The binder covered a surface of mouse Resistin-like alpha that ran along the N-terminal helix and onto the neighboring β-strands, mixing exposed hydrophobic side chains with charged ones. It was a 72-residue minibinder with three helices and a short strand that paired with a strand of the target. All structures and changes in binding described here came from computation, and none was measured.

Target sequence: DETIEIIVENKVKELLANPANYPSTVTKTLSCTSVKTMNRWASCPAGMTATGCACGFACGSWEIQSGDTCNCLCLLVDWTTARCCQLS

Starting binder, the first baseline: SLEEVVEEIRELAEDLTPEQLRRLSRRRADRLTAIERELVGPGEEDVTFDNPAAIAMYRILVPLQTALIAKQ

Backbone model:
Amino acid sequence: DETIEIIVENKVKELLANPANYPSTVTKTLSCTSVKTMNRWASCPAGMTATGCACGFACGSWEIQSGDTCNCLCLLVDWTTARCCQLS
Amino acid sequence: SLEEVVEEIRELAEDLTPEQLRRLSRRRADRLTAIERELVGPGEEDVTFDNPAAIAMYRILVPLQTALIAKQ
């Protein structure tokens, strides 16, 4: 449903437009690293969240499973890289 | 506030389909990635940053992924 997605985008836009929303809750840092495998699955270390994936064979079709694992969905994929982040 | 937005999204996610959750999660992840690339450049390695917008994207991404896991 496109309407729900628009609602979420508007809430995010309002949040980011007001600097007062940031200082009251941001006392931490975000640490990110990459995990690469030579197959279609790459999983983040425990405690980290996958925030993006990259796939070999120019595959642009991927999904994040279980919040921490990249699954490259193309028929032929020779590597997968997961971008993993955690808040500390 | 960020906390209020995170909670609203957590509640809204209860009523969303897995497909809607995948799309919203992907959009948040893409925006976080875009912010990261502006801060450190492409192709990087281990990084640490305290950008408020990136942290907001991360804080919103987690409940969406949690709800998706629960529905699959």
């Amino acid at each position: 449903d496109e309407t729900i997605e628009i609602i979420v985008e508007n809430k995010v836009k309002e949040l980011l437009a007001n600097p007062a929303n940031y200082p009251s809750t941001v006392t931490k840092t975000l640490s990110c690293t990459s995990v690469k495998t030579m197959n279609r699955w790459a999983s983040c270390p425990a405690g980290m969240t996958a925030t993006g994936c990259a796939c070999g064979f120019a595959c642009g079709s991927w999904e994040i499973q279980s919040g921490d694992t990249c699954n490259c969905l193309c028929l032929l994929v020779d590597w997968t890289t997961a971008r993993c982040c955690q808040l500390s | 506030s960020l906390e209020e937005v995170v909670e609203e999204i957590r509640e809204l996610a209860e009523d969303l389909t897995p497909e809607q959750l995948r799309r919203l999660s992907r959009r948040r992840a893409d925006r976080l990635t875009a912010i990261e690339r502006e801060l450190v450049g492409p192709g990087e390695e281990d990084v640490t940053f305290d950008n408020p917008a990136a942290i907001a994207m991360y804080r919103i991404l987690v409940p969406l992924q949690t709800a998706l896991i629960a529905k699959q």

The first candidate was F49L, in the binder's strand. F49 made a backbone hydrogen bond with target L30 and rested against target L30 and C32. Predicted binding was about the same, and the baseline stayed. Leucine kept the backbone bond but lost the packing, suggesting that the ring was dispensable.

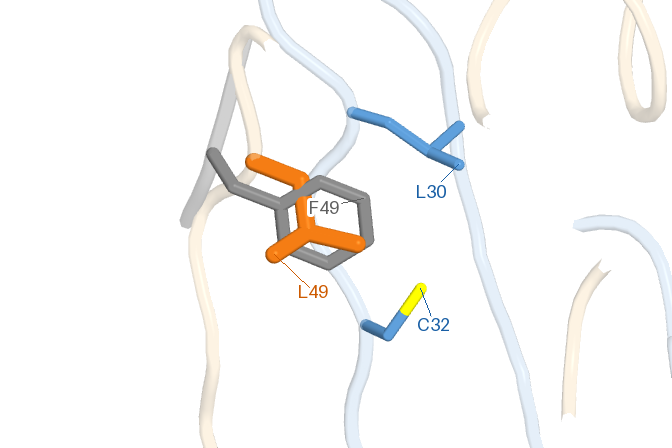
F49L beside target L30 and C32, with the old side chain gray, the new one orange and target residues blue. These views use one predicted model apiece and draw its polar contacts as dashes; the text follows the consensus of the predictions, so the two can differ.

V47L changed another strand residue, whose backbone was hydrogen-bonded to that of target C32. It scored about level with the baseline and was not kept. Leucine preserved the bond, and its extra carbon found no new contact.

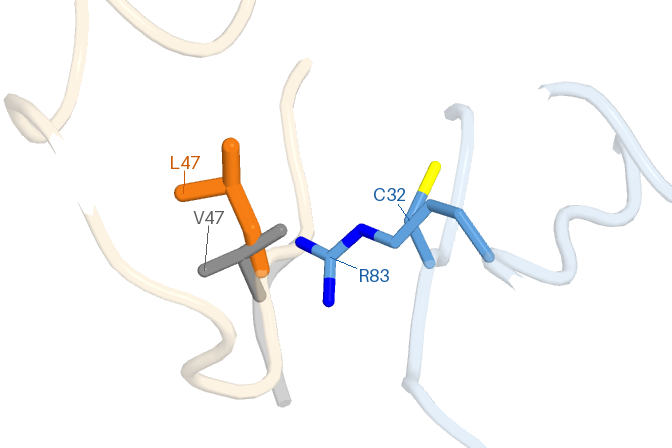
V47L with target C32 and R83.

Q20Y+V47L combined that leucine with a mutation in helix 2, where Q20 only grazed target D1, I4 and E5. The calculation showed no real preference, so neither was retained. Tyrosine lay against those residues and hydrogen-bonded to their backbone, perhaps gaining little because chain ends tend to be mobile.

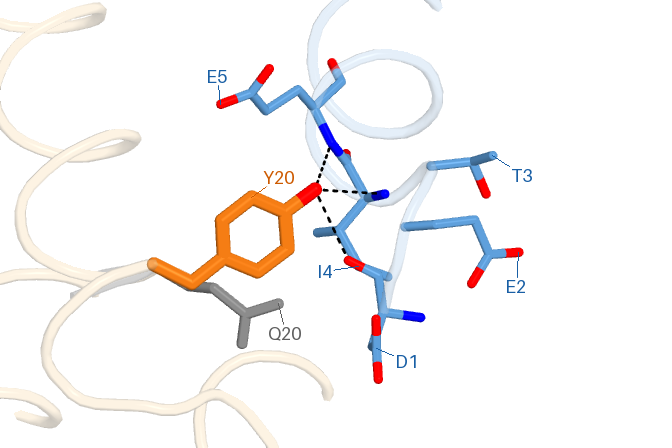
Q20Y with target D1 through E5.

Q20F+E44D put phenylalanine at the same position and shortened loop residue E44, which had brushed target R83. The pair was strongly disfavored by the calculation and dropped. The binder could not be placed reliably, so no contacts explained the result, and neither mutation could be blamed alone.

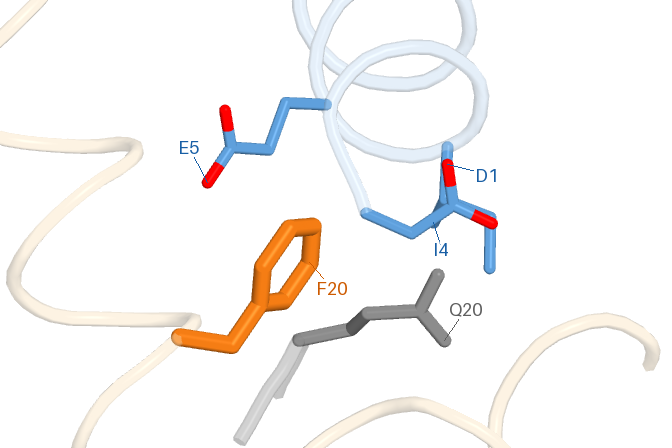
Q20F near target D1, I4 and E5, with the old binder overlaid on the new pose.

In V47H+A54W, the strand valine paired with target C32 was replaced along with a helix 3 alanine that just reached target L30. This candidate was predicted to bind more weakly and was discarded. H47 kept the pairing, packed against target C32 and hydrogen-bonded to target R83, while W54 met target L30 and C32. However, binder A29 and L32 lost contact with target T51 and L30, respectively, so the added bulk may have displaced helix 2.

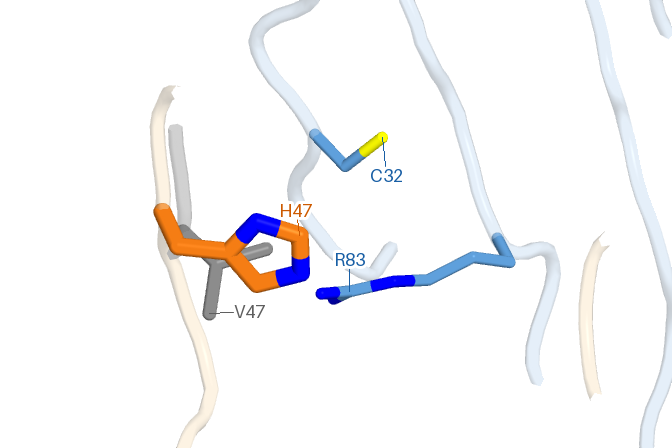
V47H with target C32 and R83.

V5E placed an acid in helix 1, where valine leaned on target L15. Predicted binding hardly moved, and valine stayed. Glutamate kept that contact and formed a salt bridge with target K11, which may have only repaid the cost of taking the charges partly out of water.

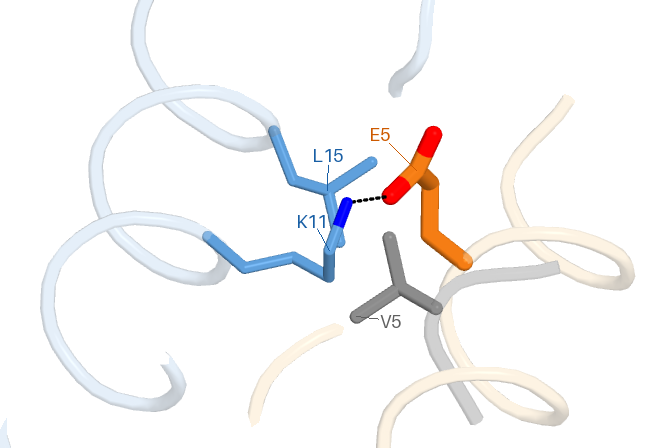
V5E alongside target K11 and L15.

A29Q lengthened a helix 2 residue that sat against target T51. It was predicted to bind more tightly and became the baseline. Glutamine still touched target T51 and extended to target W62 and I64, while binder Y58 also picked up target T51. The longer side chain probably covered strand surface that alanine could not reach.

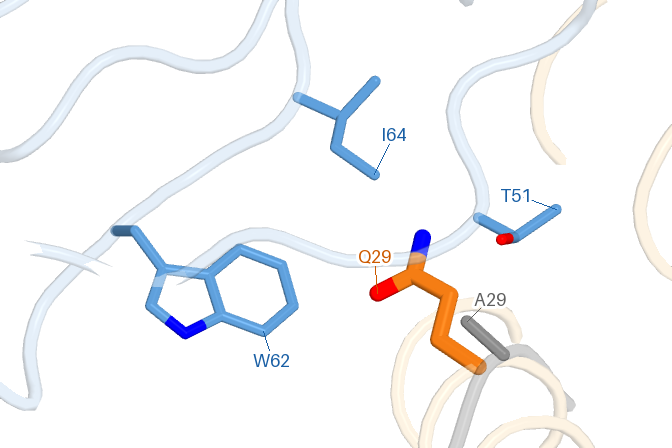
A29Q with target T51, W62 and I64.

L16Y altered the loop after helix 1, where leucine touched target I4. It scored below the new baseline and was set aside. Tyrosine reached no new partner, and binder Q29 and Y58 lost contact with target I64 and Q86, respectively. Fitting the ring may have shifted the binder.

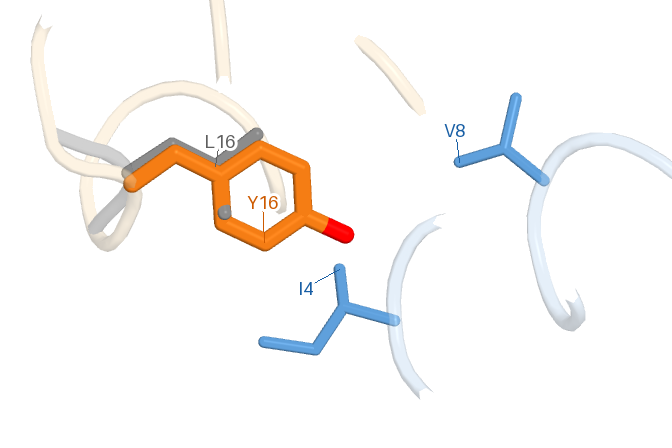
L16Y near target I4 and V8.

F49V put a small, strand-favoring side chain in place of the ring lying on target L30 and C32. It was expected neither to help nor to hurt and was not adopted. As with leucine, the backbone bond to target L30 survived without the packing.

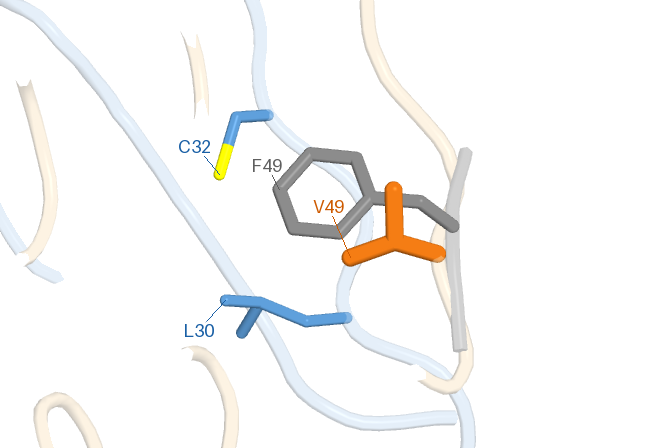
F49V beside target L30 and C32.

R28M removed a helix 2 charge that formed a salt bridge with target E9. Predicted binding was essentially unchanged, and arginine remained. Methionine only skimmed target E9 and V12; the nearby binder R27 and R31 may have supplied enough positive charge.

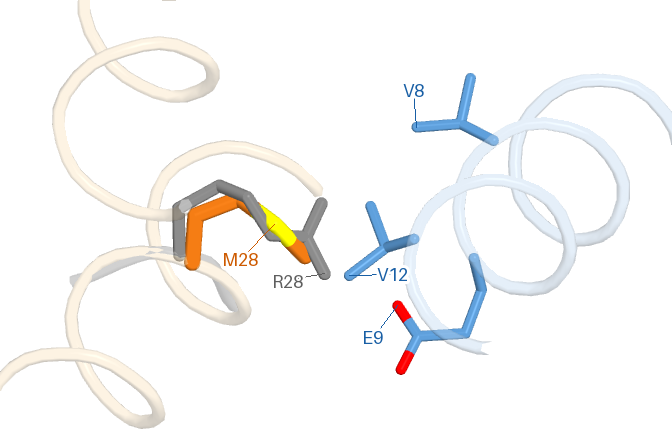
R28M with target V8, E9 and V12.

F49V+Y58F again removed the ring from target L30 and C32, and also took the hydroxyl off Y58 in helix 3. That tyrosine nestled among target L30, T49, T51, C85, Q86 and L87, hydrogen-bonding to T49 and the C85 backbone. The pair scored roughly even with the baseline and was not kept. V49 held its backbone bond, while F58 lost the hydrogen bonds and target Q86 but kept its other packing, which apparently sufficed.

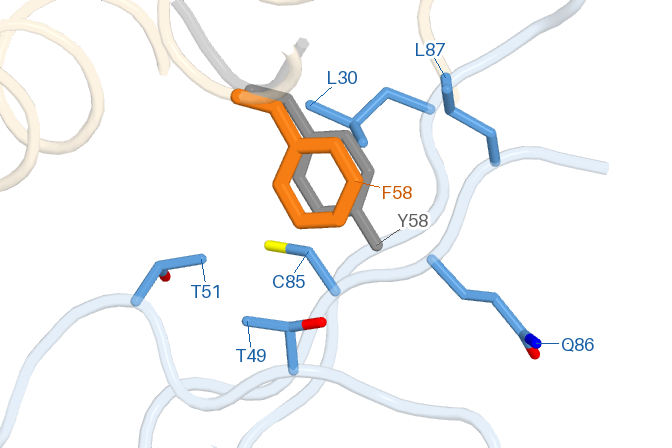
Y58F among target L30, T49, T51, C85, Q86 and L87.

F49L was then tried with Q29 present, F49 still resting on target L30 and C32. The calculation slightly favored it, and it joined the baseline. L49 kept only the backbone bond, binder V47 gained packing against target C32, and binder T48 lost its hydrogen bond to target S31. These shifts did not clearly explain why a previously neutral mutation now gave a small gain.

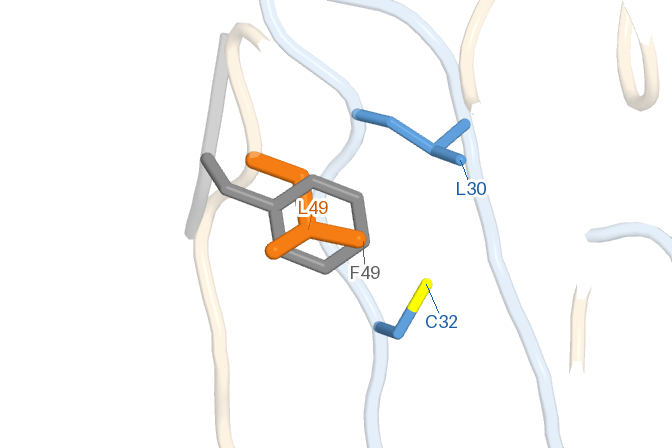
F49L with target L30 and C32.

V47S introduced a hydroxyl where valine now both paired with and packed against target C32. Predicted binding stayed about level, as did the choice of baseline. Serine kept the backbone bond and traded the packing for a hydrogen bond to target R83, plausibly an even exchange.

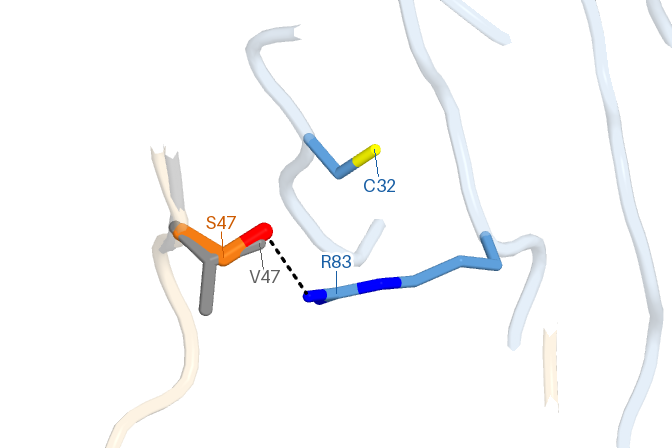
V47S beside target C32 and R83.

Q65M changed a helix 3 residue in light contact with target T49, A50, I64 and G67. Predicted binding was far weaker, and the mutation was rejected. Methionine found no stable partner, and binder L2, R23 and R27 lost contacts along the target helix. The glutamine amide may have helped seat the binder, though its faint contacts did not account for so large an effect.

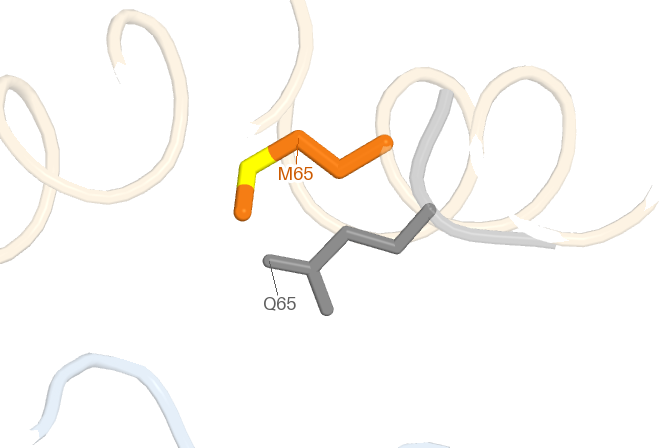
Q65M, with the old binder overlaid on the new pose and no target residue close enough to draw.

L2K put a charge at the start of helix 1, where leucine touched target L15. It scored slightly above the baseline and was carried forward. Lysine lay against target L15 and Y22, and binder V5 and I9 gained contact with target K11. Its long aliphatic stem probably provided packing while the charged tip could stay in water.

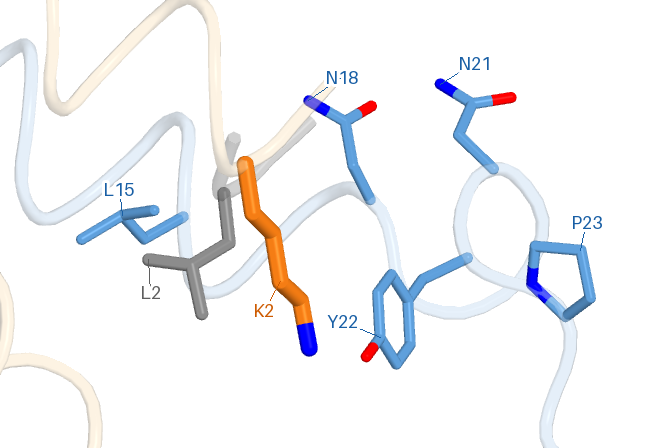
L2K with target L15, N18, N21, Y22 and P23.

I69R, near the end of helix 3, replaced a residue resting on target S66. It made little predicted difference and was left out. Arginine kept the contact and hydrogen-bonded to the target S66 backbone, but losses elsewhere, including binder Q29 against target W62, may have offset this.

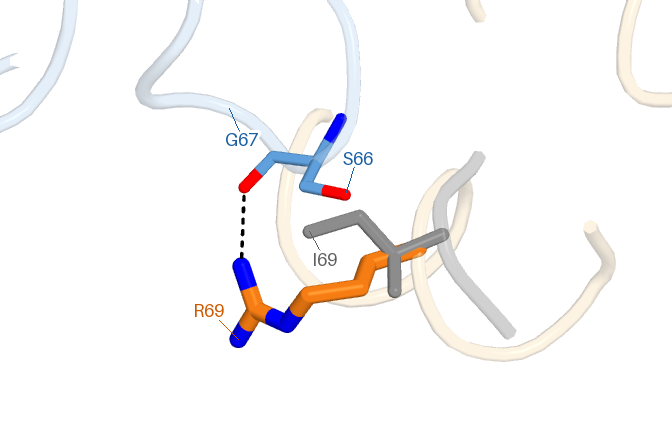
I69R near target S66 and G67.

Y58F alone removed the hydroxyl that bonded to target T49 and the target C85 backbone. The candidate scored about the same as the baseline, which kept tyrosine. Phenylalanine retained all the packing partners, again suggesting that the ring mattered more than its hydrogen bonds.

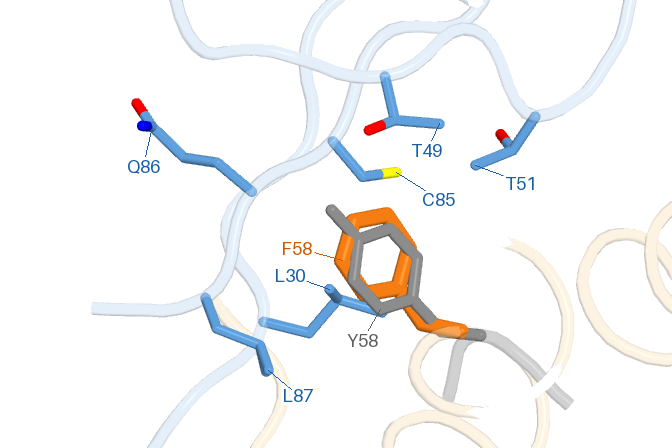
Y58F with target L30, T49, T51, C85, Q86 and L87.

D46N+V47S changed adjacent strand residues: D46 hydrogen-bonded to target T33, and V47 paired with the backbone of target C32. Predicted binding was slightly stronger, and both mutations were kept. Those bonds persisted, and S47 added one to target R83. Serine had been neutral on an earlier baseline and D46N was never tried alone, so the gain could not be assigned to either.

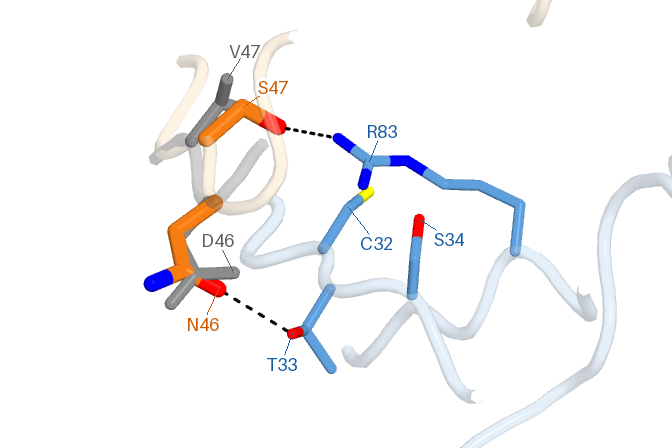
D46N+V47S with target C32, T33, S34 and R83.

The best design overall was L2K+A29Q+D46N+V47S+F49L. It was predicted to bind far more tightly than the starting binder, with a confidently modelled interface.

Final sequence: SKEEVVEEIRELAEDLTPEQLRRLSRRRQDRLTAIERELVGPGEENSTLDNPAAIAMYRILVPLQTALIAKQ

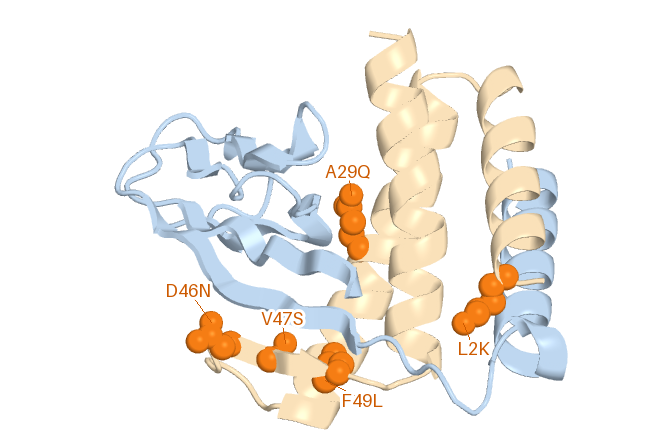
The final complex, with the target pale blue, the binder pale orange and side chains that differ from the start as orange spheres.

On the target's strands, the predictions favored broad side-chain coverage next to backbone pairing. The clearest gain came from glutamine at binder position 29, long enough to reach across target T51 to W62. Binder position 58 filled the patch around target L30, T49 and L87 with an aromatic ring, whose hydroxyl was optional. Binder positions 47 and 49 paired with target C32 and L30 through their backbones and tolerated several side chains, with a slight edge in later baselines for L49 and for N46 together with S47.

Along the target helix, the favored design laid binder L16, L24 and M57 over target I4, V8 and V12, placed lysine at position 2 beside target L15, and faced target E5 and E9 with arginines, of which R28 was replaceable. The predictions favored keeping glutamine at binder position 65, which in the final model hydrogen-bonded to the backbone of target A50. They argued against methionine there, tyrosine at 16, and the combinations V47H+A54W and Q20F+E44D. An extra hydrogen bond or salt bridge at the rim, as with V5E or I69R, was not by itself expected to help.